# Substitutions in a nanobody against a YlbF family regulator

The target is a YlbF family regulator from Clostridiaceae.

Target sequence: MSIGRQVVQQIINTREFMELKDAQRNLNNYPKIKQEVEVFQKKQNEIMSKSSSPQEAEQKLRSLTNEFRNLSQYPEVQKMIKAGERFNKMMQNIYKEINEGLASYLKG

Starting nanobody, numbered sequentially along the chain: DVQLVESGGGLVQPGGSLRLSCAASESFLFFNAMAWYRQGPGEQRELVAVISGSGITLYADSVKGRFTISRDNAKNMVYLLMSNLRPEDTAVYYCNRVSGTPWGQGTQVTVSS

The two are predicted to dock like this:
């Protein structure tokens, strides 16, 4: 098993990964809410892709954000956001430990 | 409301580089578009760069190729890496959500020889 696959096996057994997977599975039980999240993300990306400048995009992005301002009020969305943030924090700590560890051995 | 704190500004010579940071007091909604604005002396605030929740970026023509916006959702941070700075980049720089939430105090960037 490669070093990369060994790392994946460790990550998928973390509480943070299991909570992320559970939050994503829970959102599948709320297909209308899931659809709203997907529509929001798709529309945001379309505005960014069609615009040649941030000035062109700004009013459309502001209107889109206001249209979907209630997304953060759904408990299912809050759960997904928090799980995603915790998982990303764990991944950043892992990357930091790897970088600092390697740098220490290369200097020493 | 989310409070935003800009930092990393300073005095730099033309051609120099700075990295600005934007910290949120609480968690961001990870799919919000975030932006950097700047306001020069006696000027209106202008939009400099935008990054979507998914990481798609847009830049004002005046900074394209010189500035890079990025985000780190795990740290609730948005960054602006500024390279090859020019005197006309002198301004107070602000970060914000594109939804029009309250402004932070900003961070001063001064490009002078």
């Amino acid at each position: 098993m490669s070093i990369g696959r060994q790392v994946v096996q460790q990550i998928i057994n973390t509480r943070e990964f299991m909570e992320l997977k559970d939050a994503q599975r829970n959102l599948n039980n709320y297909p209308k809410i899931k659809q709203e999240v997907e529509v929001f993300q798709k529309k945001q990306n379309e505005i960014m892709s069609k615009s040649s400048s941030p000035q062109e995009a700004e009013q459309k992005l502001r209107s889109l954000t206001n249209e979907f301002r209630n997304l953060s009020q759904y408990p299912e969305v809050q759960k997904m956001i928090k799980a995603g943030e915790r998982f990303n924090k764990m991944m950043q700590n892992i990357y930091k430990e790897i970088n600092e560890g390697l740098a220490s051995y290369l200097k020493g | 409301d989310v409070q935003l704190v800009e930092s990393g500004g300073g005095l730099v010579q033309p051609g120099g580089s700075l990295r600005l940071s934007c910290a949120a007091s609480e968690s961001f909604l990870f799919f919000n578009a975030m932006a950097w604005y700047r306001q020069g002396p006696g000027e209106q605030r202008e939009l400099v760069a935008v990054i979507s929740g998914s990481g798609i970026t847009l830049y004002a023509d005046s900074v394209k190729g010189r500035f890079t916006i990025s985000r780190d959702n795990a740290k609730n941070m948005v960054y602006l890496l500024m390279s090859n700075l020019r005197p006309e980049d002198t301004a107070v720089y602000y970060c914000n959500r594109v939804s029009g939430t309250p402004w932070g105090q900003g961070t001063q960037v001064t490009v002078s020889s």

All structures and binding effects described here were computed, and none was measured.

## 1. Ser52Lys/Ser54Gly

Ser52Lys/Ser54Gly, in the nanobody's CDR2, was predicted to bind far more weakly than the starting design. Ser52 had rested against target Gln44 and Met48, and Ser54 had hydrogen-bonded to target Asn45. The mutant could not be placed reliably on the target. A long, charged lysine may not fit where the serine sat, but the two effects could not be separated here.

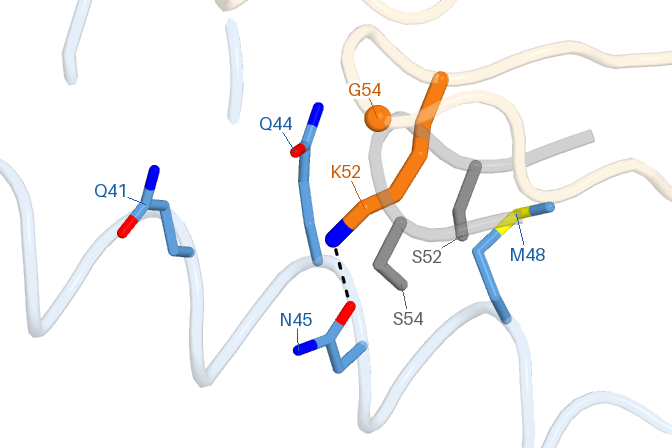
Ser52Lys/Ser54Gly near target Gln44, Asn45 and Met48, with old side chains in gray, new ones in orange and target residues in blue. The close-ups each come from a single predicted structure, whose polar contacts are dashed; the description keeps to bonds found in a majority of the models.

## 2. Phe30Arg/Ser52Ala

With Phe30Arg/Ser52Ala, predicted affinity fell steeply from that of the starting design, still the current lead. Phe30, in CDR1, had only grazed target Gln41 and Ile81, and no dependable binding arrangement emerged for the mutant. Alanine is too small to crowd Gln44 and Met48, so any harm at position 52 more likely came from losing the hydroxyl. The arginine could also have been responsible.

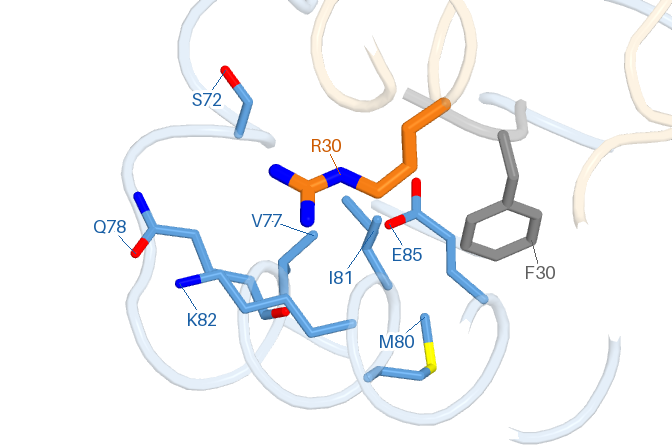
Phe30Arg, with the mutant laid onto the earlier design's pose, near target Met80, Ile81 and Glu85.

## 3. Val50Gly/Leu58Thr

The CDR2 pair Val50Gly/Leu58Thr was predicted to destabilize the complex severely. Both original side chains had lain against target Met48 and Pro54, and the mutant's position on the target was left uncertain. Shrinking both at once probably stripped too much hydrophobic cover from this patch.

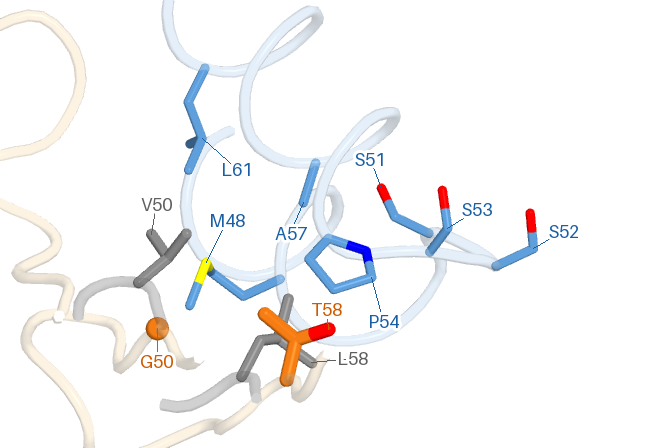
Val50Gly/Leu58Thr beside target Met48, Pro54 and Ala57.

## 4. Ser99Gly

Ser99Gly, in CDR3, was predicted to bind more tightly and became the current lead. The serine had leaned on target Thr65, whereas the glycine only brushed Arg62, and the backbone of the neighboring binder residue Val98 now hydrogen-bonded to Thr65. Glycine's flexibility may have let the loop settle against the target helix. The gain came despite lost hydrogen bonds from binder Ser27 to Glu85 and from the binder's Leu47 backbone to Gln55, and lost contact between binder Val50 and Pro54.

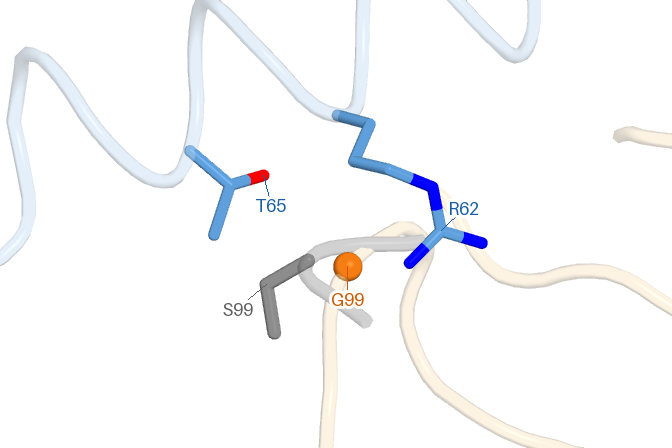
Ser99Gly beside target Arg62 and Thr65.

## 5. Phe31Tyr/Ser52Lys

Phe31Tyr/Ser52Lys brought a large fall in predicted affinity. In the current lead, CDR1's Phe31 had nestled against target Val37, Val77 and Ile81, with its backbone bonded to Gln44. Binder Ser52 had touched Gln44 and Met48 and hydrogen-bonded to Asn45. The mutant yielded no trustworthy complex, and its substitution at position 52 was a shared feature with mutants 1 and 2, which cast suspicion on that site.

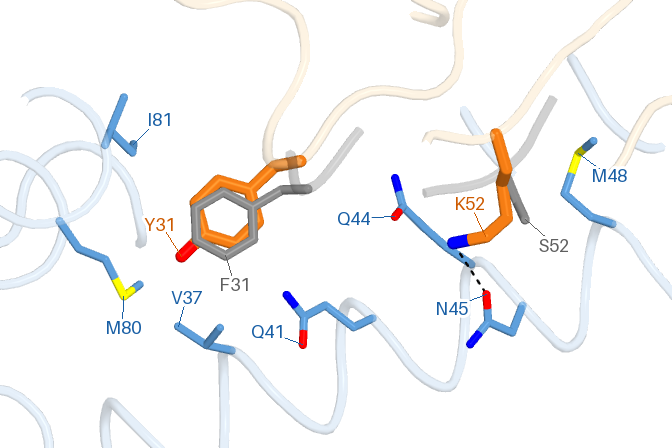
Phe31Tyr/Ser52Lys among target Val37, Gln44, Asn45, Met48 and Ile81.

## 6. Glu26Tyr/Ser27Asn

In CDR1, Glu26Tyr/Ser27Asn was predicted to destabilize the complex. The tyrosine lay against target Glu85, which the glutamate had scarcely reached. The asparagine touched Ile81 but gave up the serine's hydrogen bond to the Glu85 backbone. Binder Phe30 gained contact with Met80, while binder Val98 lost its contact with Arg62 and its backbone bond to Thr65. New packing in CDR1 apparently did not make up for the loosening of CDR3.

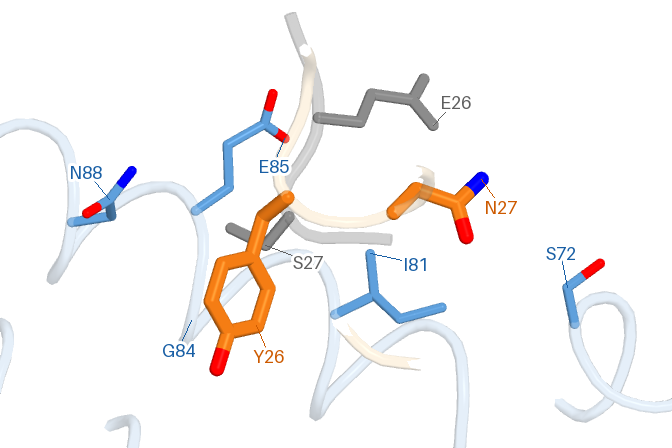
Glu26Tyr/Ser27Asn near target Ile81 and Glu85.

## 7. Ser27His/Phe31Leu

Ser27His/Phe31Leu left predicted affinity about the same, and the current lead was kept. The histidine only skimmed target Ile81 and Glu85, without the serine's hydrogen bond. The leucine kept the backbone bond to Gln44 and the contact with Ile81, but did not reach Val37 or Val77. Neither the Ser27 bond nor an aromatic ring at binder position 31 seemed essential.

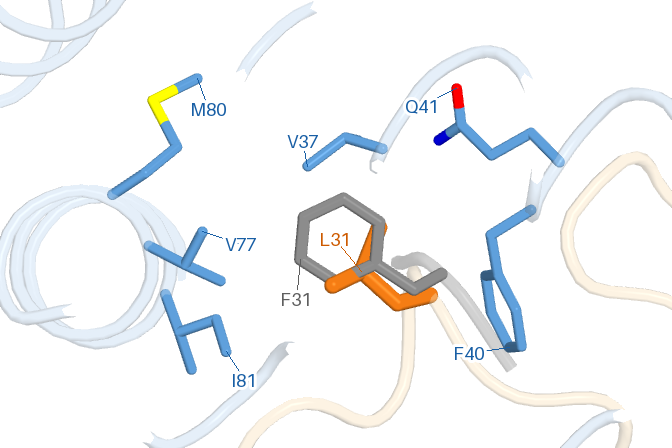
Phe31Leu near target Val37, Phe40, Val77 and Ile81.

## 8. Phe28Val/Asn32Trp

Predicted affinity rose with the CDR1 pair Phe28Val/Asn32Trp, which became the current lead. Asn32 had hardly met target Phe40 and Gln44, but the tryptophan spread across Phe40, Thr65, Phe68 and Arg69. A broad indole ring suits such a surface of aromatic rings and side-chain carbons. The valine settled against Ile81, which the phenylalanine had only grazed. Binder Ser27 also regained a hydrogen bond to Glu85, and binder Phe31 reached Leu71. The tryptophan made the more conspicuous change, although neither substitution was tested alone.

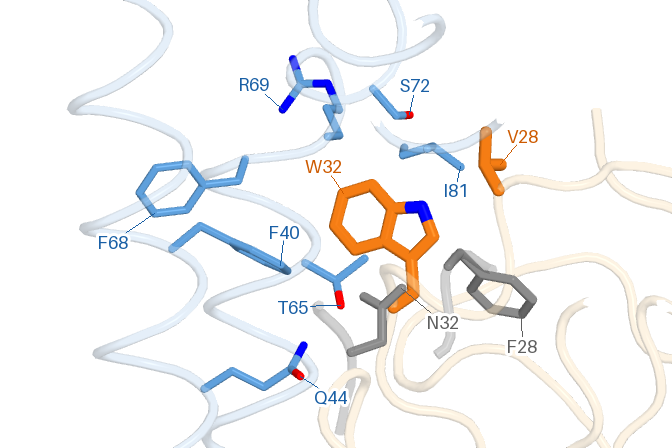
Phe28Val/Asn32Trp among target Phe40, Thr65, Phe68, Arg69 and Ile81.

## 9. Phe31Leu

Phe31Leu alone was predicted to bind about as tightly as the current lead and was not adopted. The phenylalanine had contacted target Phe40, Leu71 and Ile81, and the leucine retained only Ile81, while binder framework residue Lys75 picked up Gln92. A smaller hydrophobic side chain appeared sufficient at position 31.

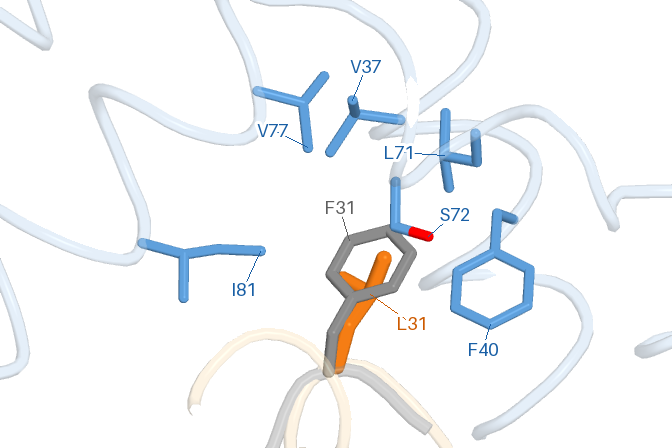
Phe31Leu near target Phe40, Leu71 and Ile81.

## 10. Phe31Trp/Ser54Tyr

The mutant carrying Phe31Trp/Ser54Tyr was predicted to bind more weakly. The tryptophan kept the phenylalanine's partners and added target Val37, Val77 and a backbone bond to Gln44. The tyrosine traded the serine's hydrogen bond to Asn45 for bonding and packing with Gln41. These richer contacts did not explain the decline, though fitting two larger rings may have strained the loops.

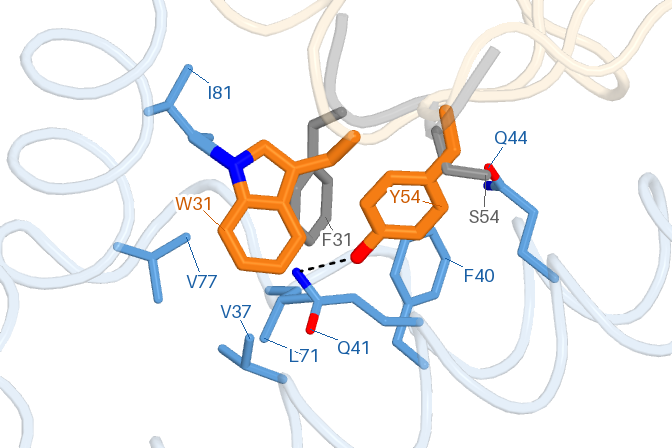
Phe31Trp/Ser54Tyr among target Val37, Phe40, Gln41, Gln44, Leu71 and Val77.

## 11. Val50Tyr/Ser52Val

Val50Tyr/Ser52Val was predicted to destabilize the complex greatly. Both original CDR2 residues had sat against target Met48, with Ser52 also touching Gln44, and no convincing placement was found for the mutant. Tyrosine may be too bulky for position 50, and valine lacks the serine's hydroxyl. Every mutant altering either position had fared badly, though always alongside a second substitution.

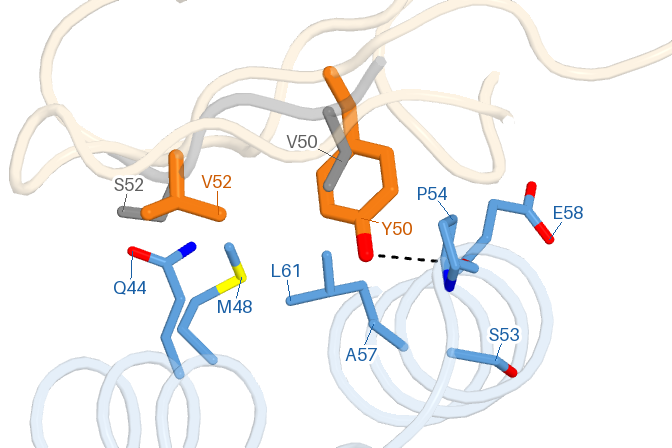
Val50Tyr/Ser52Val near target Gln44, Met48, Pro54 and Leu61.

## 12. Ser54Gly

Ser54Gly made no appreciable difference to predicted affinity, so the current lead stood. The hydrogen bond to target Asn45 disappeared, and the glycine made only glancing contact with Gln44. That bond therefore seemed dispensable, which pointed to Ser52Lys as the likelier source of trouble in mutant 1.

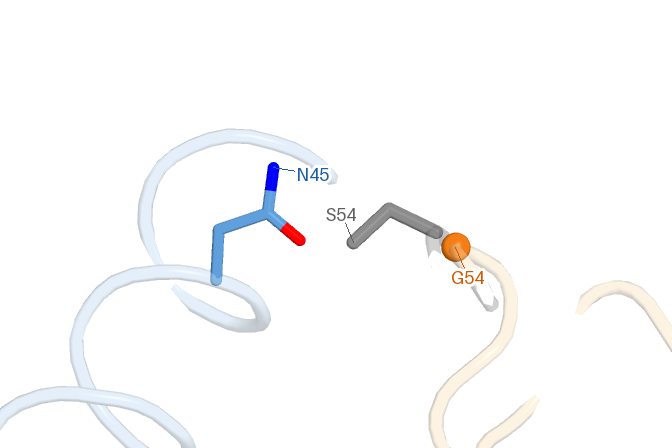
Ser54Gly beside target Asn45.

## 13. Phe31Tyr/Val98Leu

Phe31Tyr/Val98Leu was predicted neither to stabilize nor to destabilize the complex appreciably, and was set aside. The tyrosine kept target Ile81, exchanged Phe40 and Leu71 for Val37, Gln41 and Val77, and bonded to Gln44 through its backbone. The leucine preserved contact with Leu61 and Arg62 and the backbone bond to Thr65, but lost Glu58.

Elsewhere on the binder, Tyr37 bonded to Arg62, the Leu47 backbone bonded to Gln55, and Val50 regained Pro54, while Ala33 left Leu61. The gains and losses seemed to balance. The tolerance of Tyr31 here further implicated Ser52Lys in mutant 5.

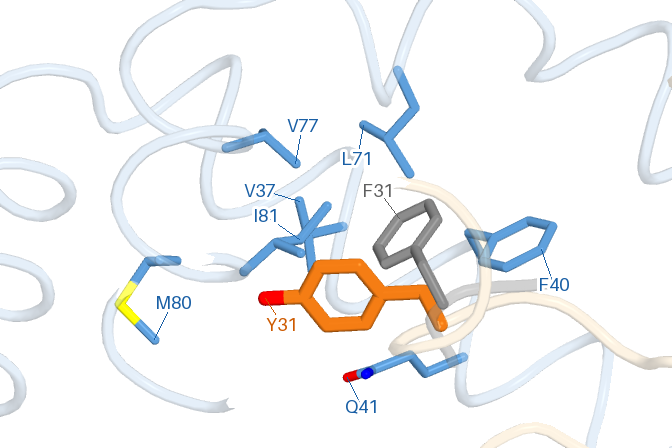
Phe31Tyr among target Val37, Phe40, Gln41, Val77 and Ile81.

## 14. Gly53Tyr/Ser54Pro

With Gly53Tyr/Ser54Pro in CDR2, predicted affinity fell sharply. The glycine's backbone bond to target Gln44 gave way to a tyrosine resting on Gln41, and the proline barely reached Asn45. CDR1 contacts shifted too: Phe31 swapped Leu71 for Phe68, Trp32 lost Thr65, and Ala33 left Leu61 while gaining a backbone bond to Gln44. Binder Val50 added Pro54. Since the Asn45 bond had seemed dispensable, a plausible cause was distortion of the CDR2 turn through removal of a flexible glycine and introduction of a rigid proline.

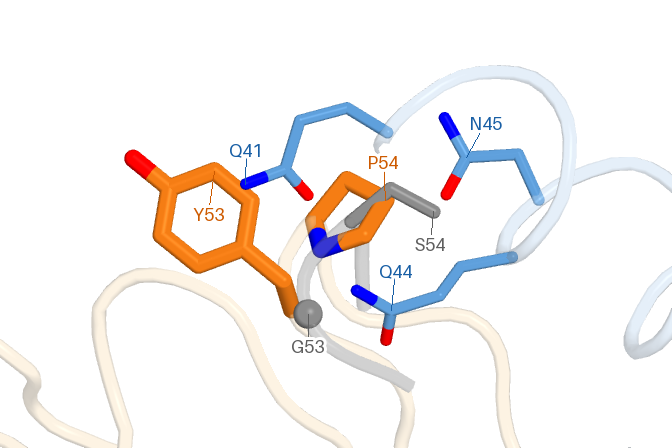
Gly53Tyr/Ser54Pro, with the old binder laid onto the new pose, near target Gln41, Gln44 and Asn45.

## 15. Val28Arg

Val28Arg, in CDR1, was predicted to bind about as well as the current lead, which was retained. The valine had touched target Ile81, whereas the arginine lay against Gln78. Position 28 apparently had room for a long, charged side chain, but gained nothing from it.

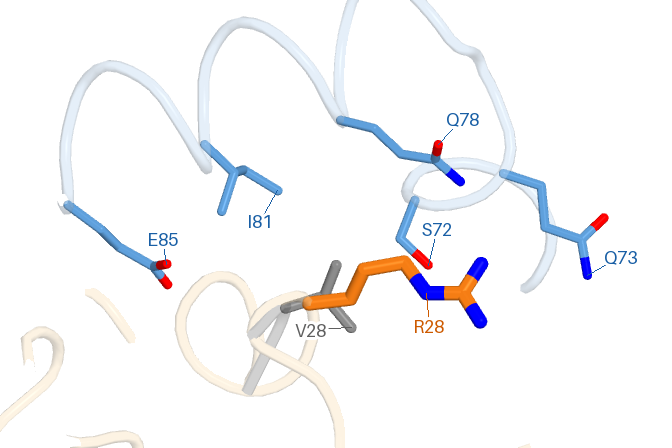
Val28Arg near target Gln78, Ile81 and Glu85.

## 16. Phe30Ser/Phe31Leu

Phe30Ser/Phe31Leu was predicted to stabilize the complex and became the current lead. Phe30 had made no consistent target contact, but the serine sat against target Glu85 and hydrogen-bonded to it, as binder Ser27 let go of that residue. A small hydroxyl-bearing side chain is a natural partner for a carboxylate. The leucine kept Phe40 and Leu71, exchanged Ile81 for Ser72, and bonded to Gln44 through its backbone. Because Phe31Leu alone had been neutral on the same lead, the gain probably came from Phe30Ser or from the two acting together.

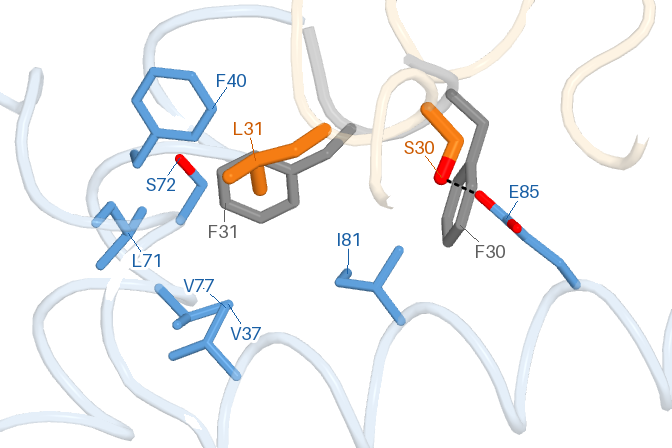
Phe30Ser/Phe31Leu among target Phe40, Leu71, Ser72, Ile81 and Glu85.

## 17. Gly55Asp/Leu58Thr

Predicted affinity held roughly level with Gly55Asp/Leu58Thr in CDR2, and the pair was not carried forward. Neither glycine nor aspartate at position 55 engaged the target consistently. The threonine kept the leucine's contact with target Pro54 but lost Met48. This tolerance suggested that mutant 3 had suffered mainly from Val50Gly, or from trimming both side chains together.

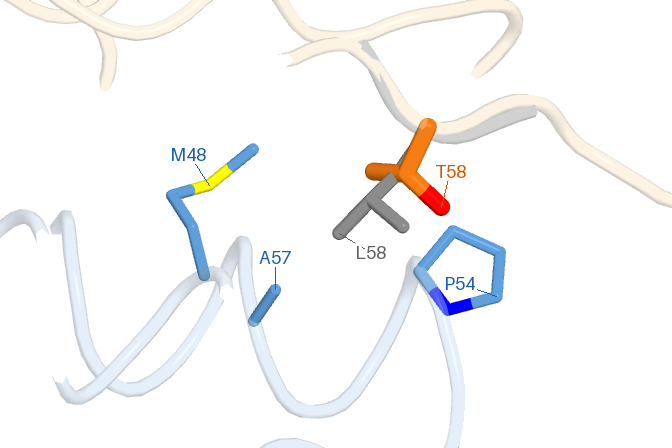
Leu58Thr beside target Met48, Pro54 and Ala57.

## The final design and what the target wants

The best design overall was mutant 16, carrying Phe28Val/Phe30Ser/Phe31Leu/Asn32Trp/Ser99Gly. It was predicted to bind far more tightly than the starting nanobody, although its modelled interface was only moderately certain.

Final sequence: DVQLVESGGGLVQPGGSLRLSCAASESVLSLWAMAWYRQGPGEQRELVAVISGSGITLYADSVKGRFTISRDNAKNMVYLLMSNLRPEDTAVYYCNRVGGTPWGQGTQVTVSS

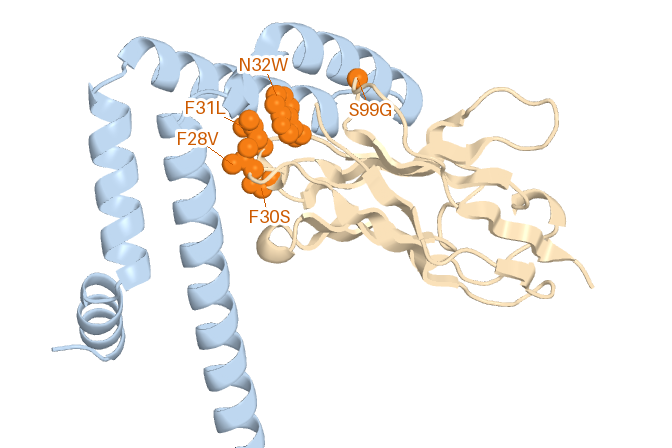
The whole final complex, with the target in pale blue, the binder in pale orange and side chains that differ from the start as orange spheres.

On this helical target, the predictions favored a CDR1 that combined hydrophobic packing with a small polar partner for Glu85. The preferred set had a large aromatic, Trp32, against target Phe40, Thr65 and Arg69, a compact Val28 near Ile81, and Ser30 bonded to Glu85. Binder position 31, facing Phe40 and Leu71, accepted leucine, phenylalanine or tyrosine, with no sign that extra bulk helped.

In CDR3, the predictions favored glycine at position 99 and an aliphatic residue at 98, lying against target Leu61 and Arg62 with its backbone bonded to Thr65. The binder's framework completed the interface, with Tyr37 bonded to Glu58 and Leu47 against Pro54 and Glu58.

Around target Gln44 and Met48, the predictions favored keeping the binder's Val50, Ser52 and Gly53, while positions 54, 55 and 58 tolerated some change. Although the evidence came from paired substitutions, they argued against replacing Ser52, hollowing out or greatly enlarging position 50, and putting bulky or rigid residues into the CDR2 turn.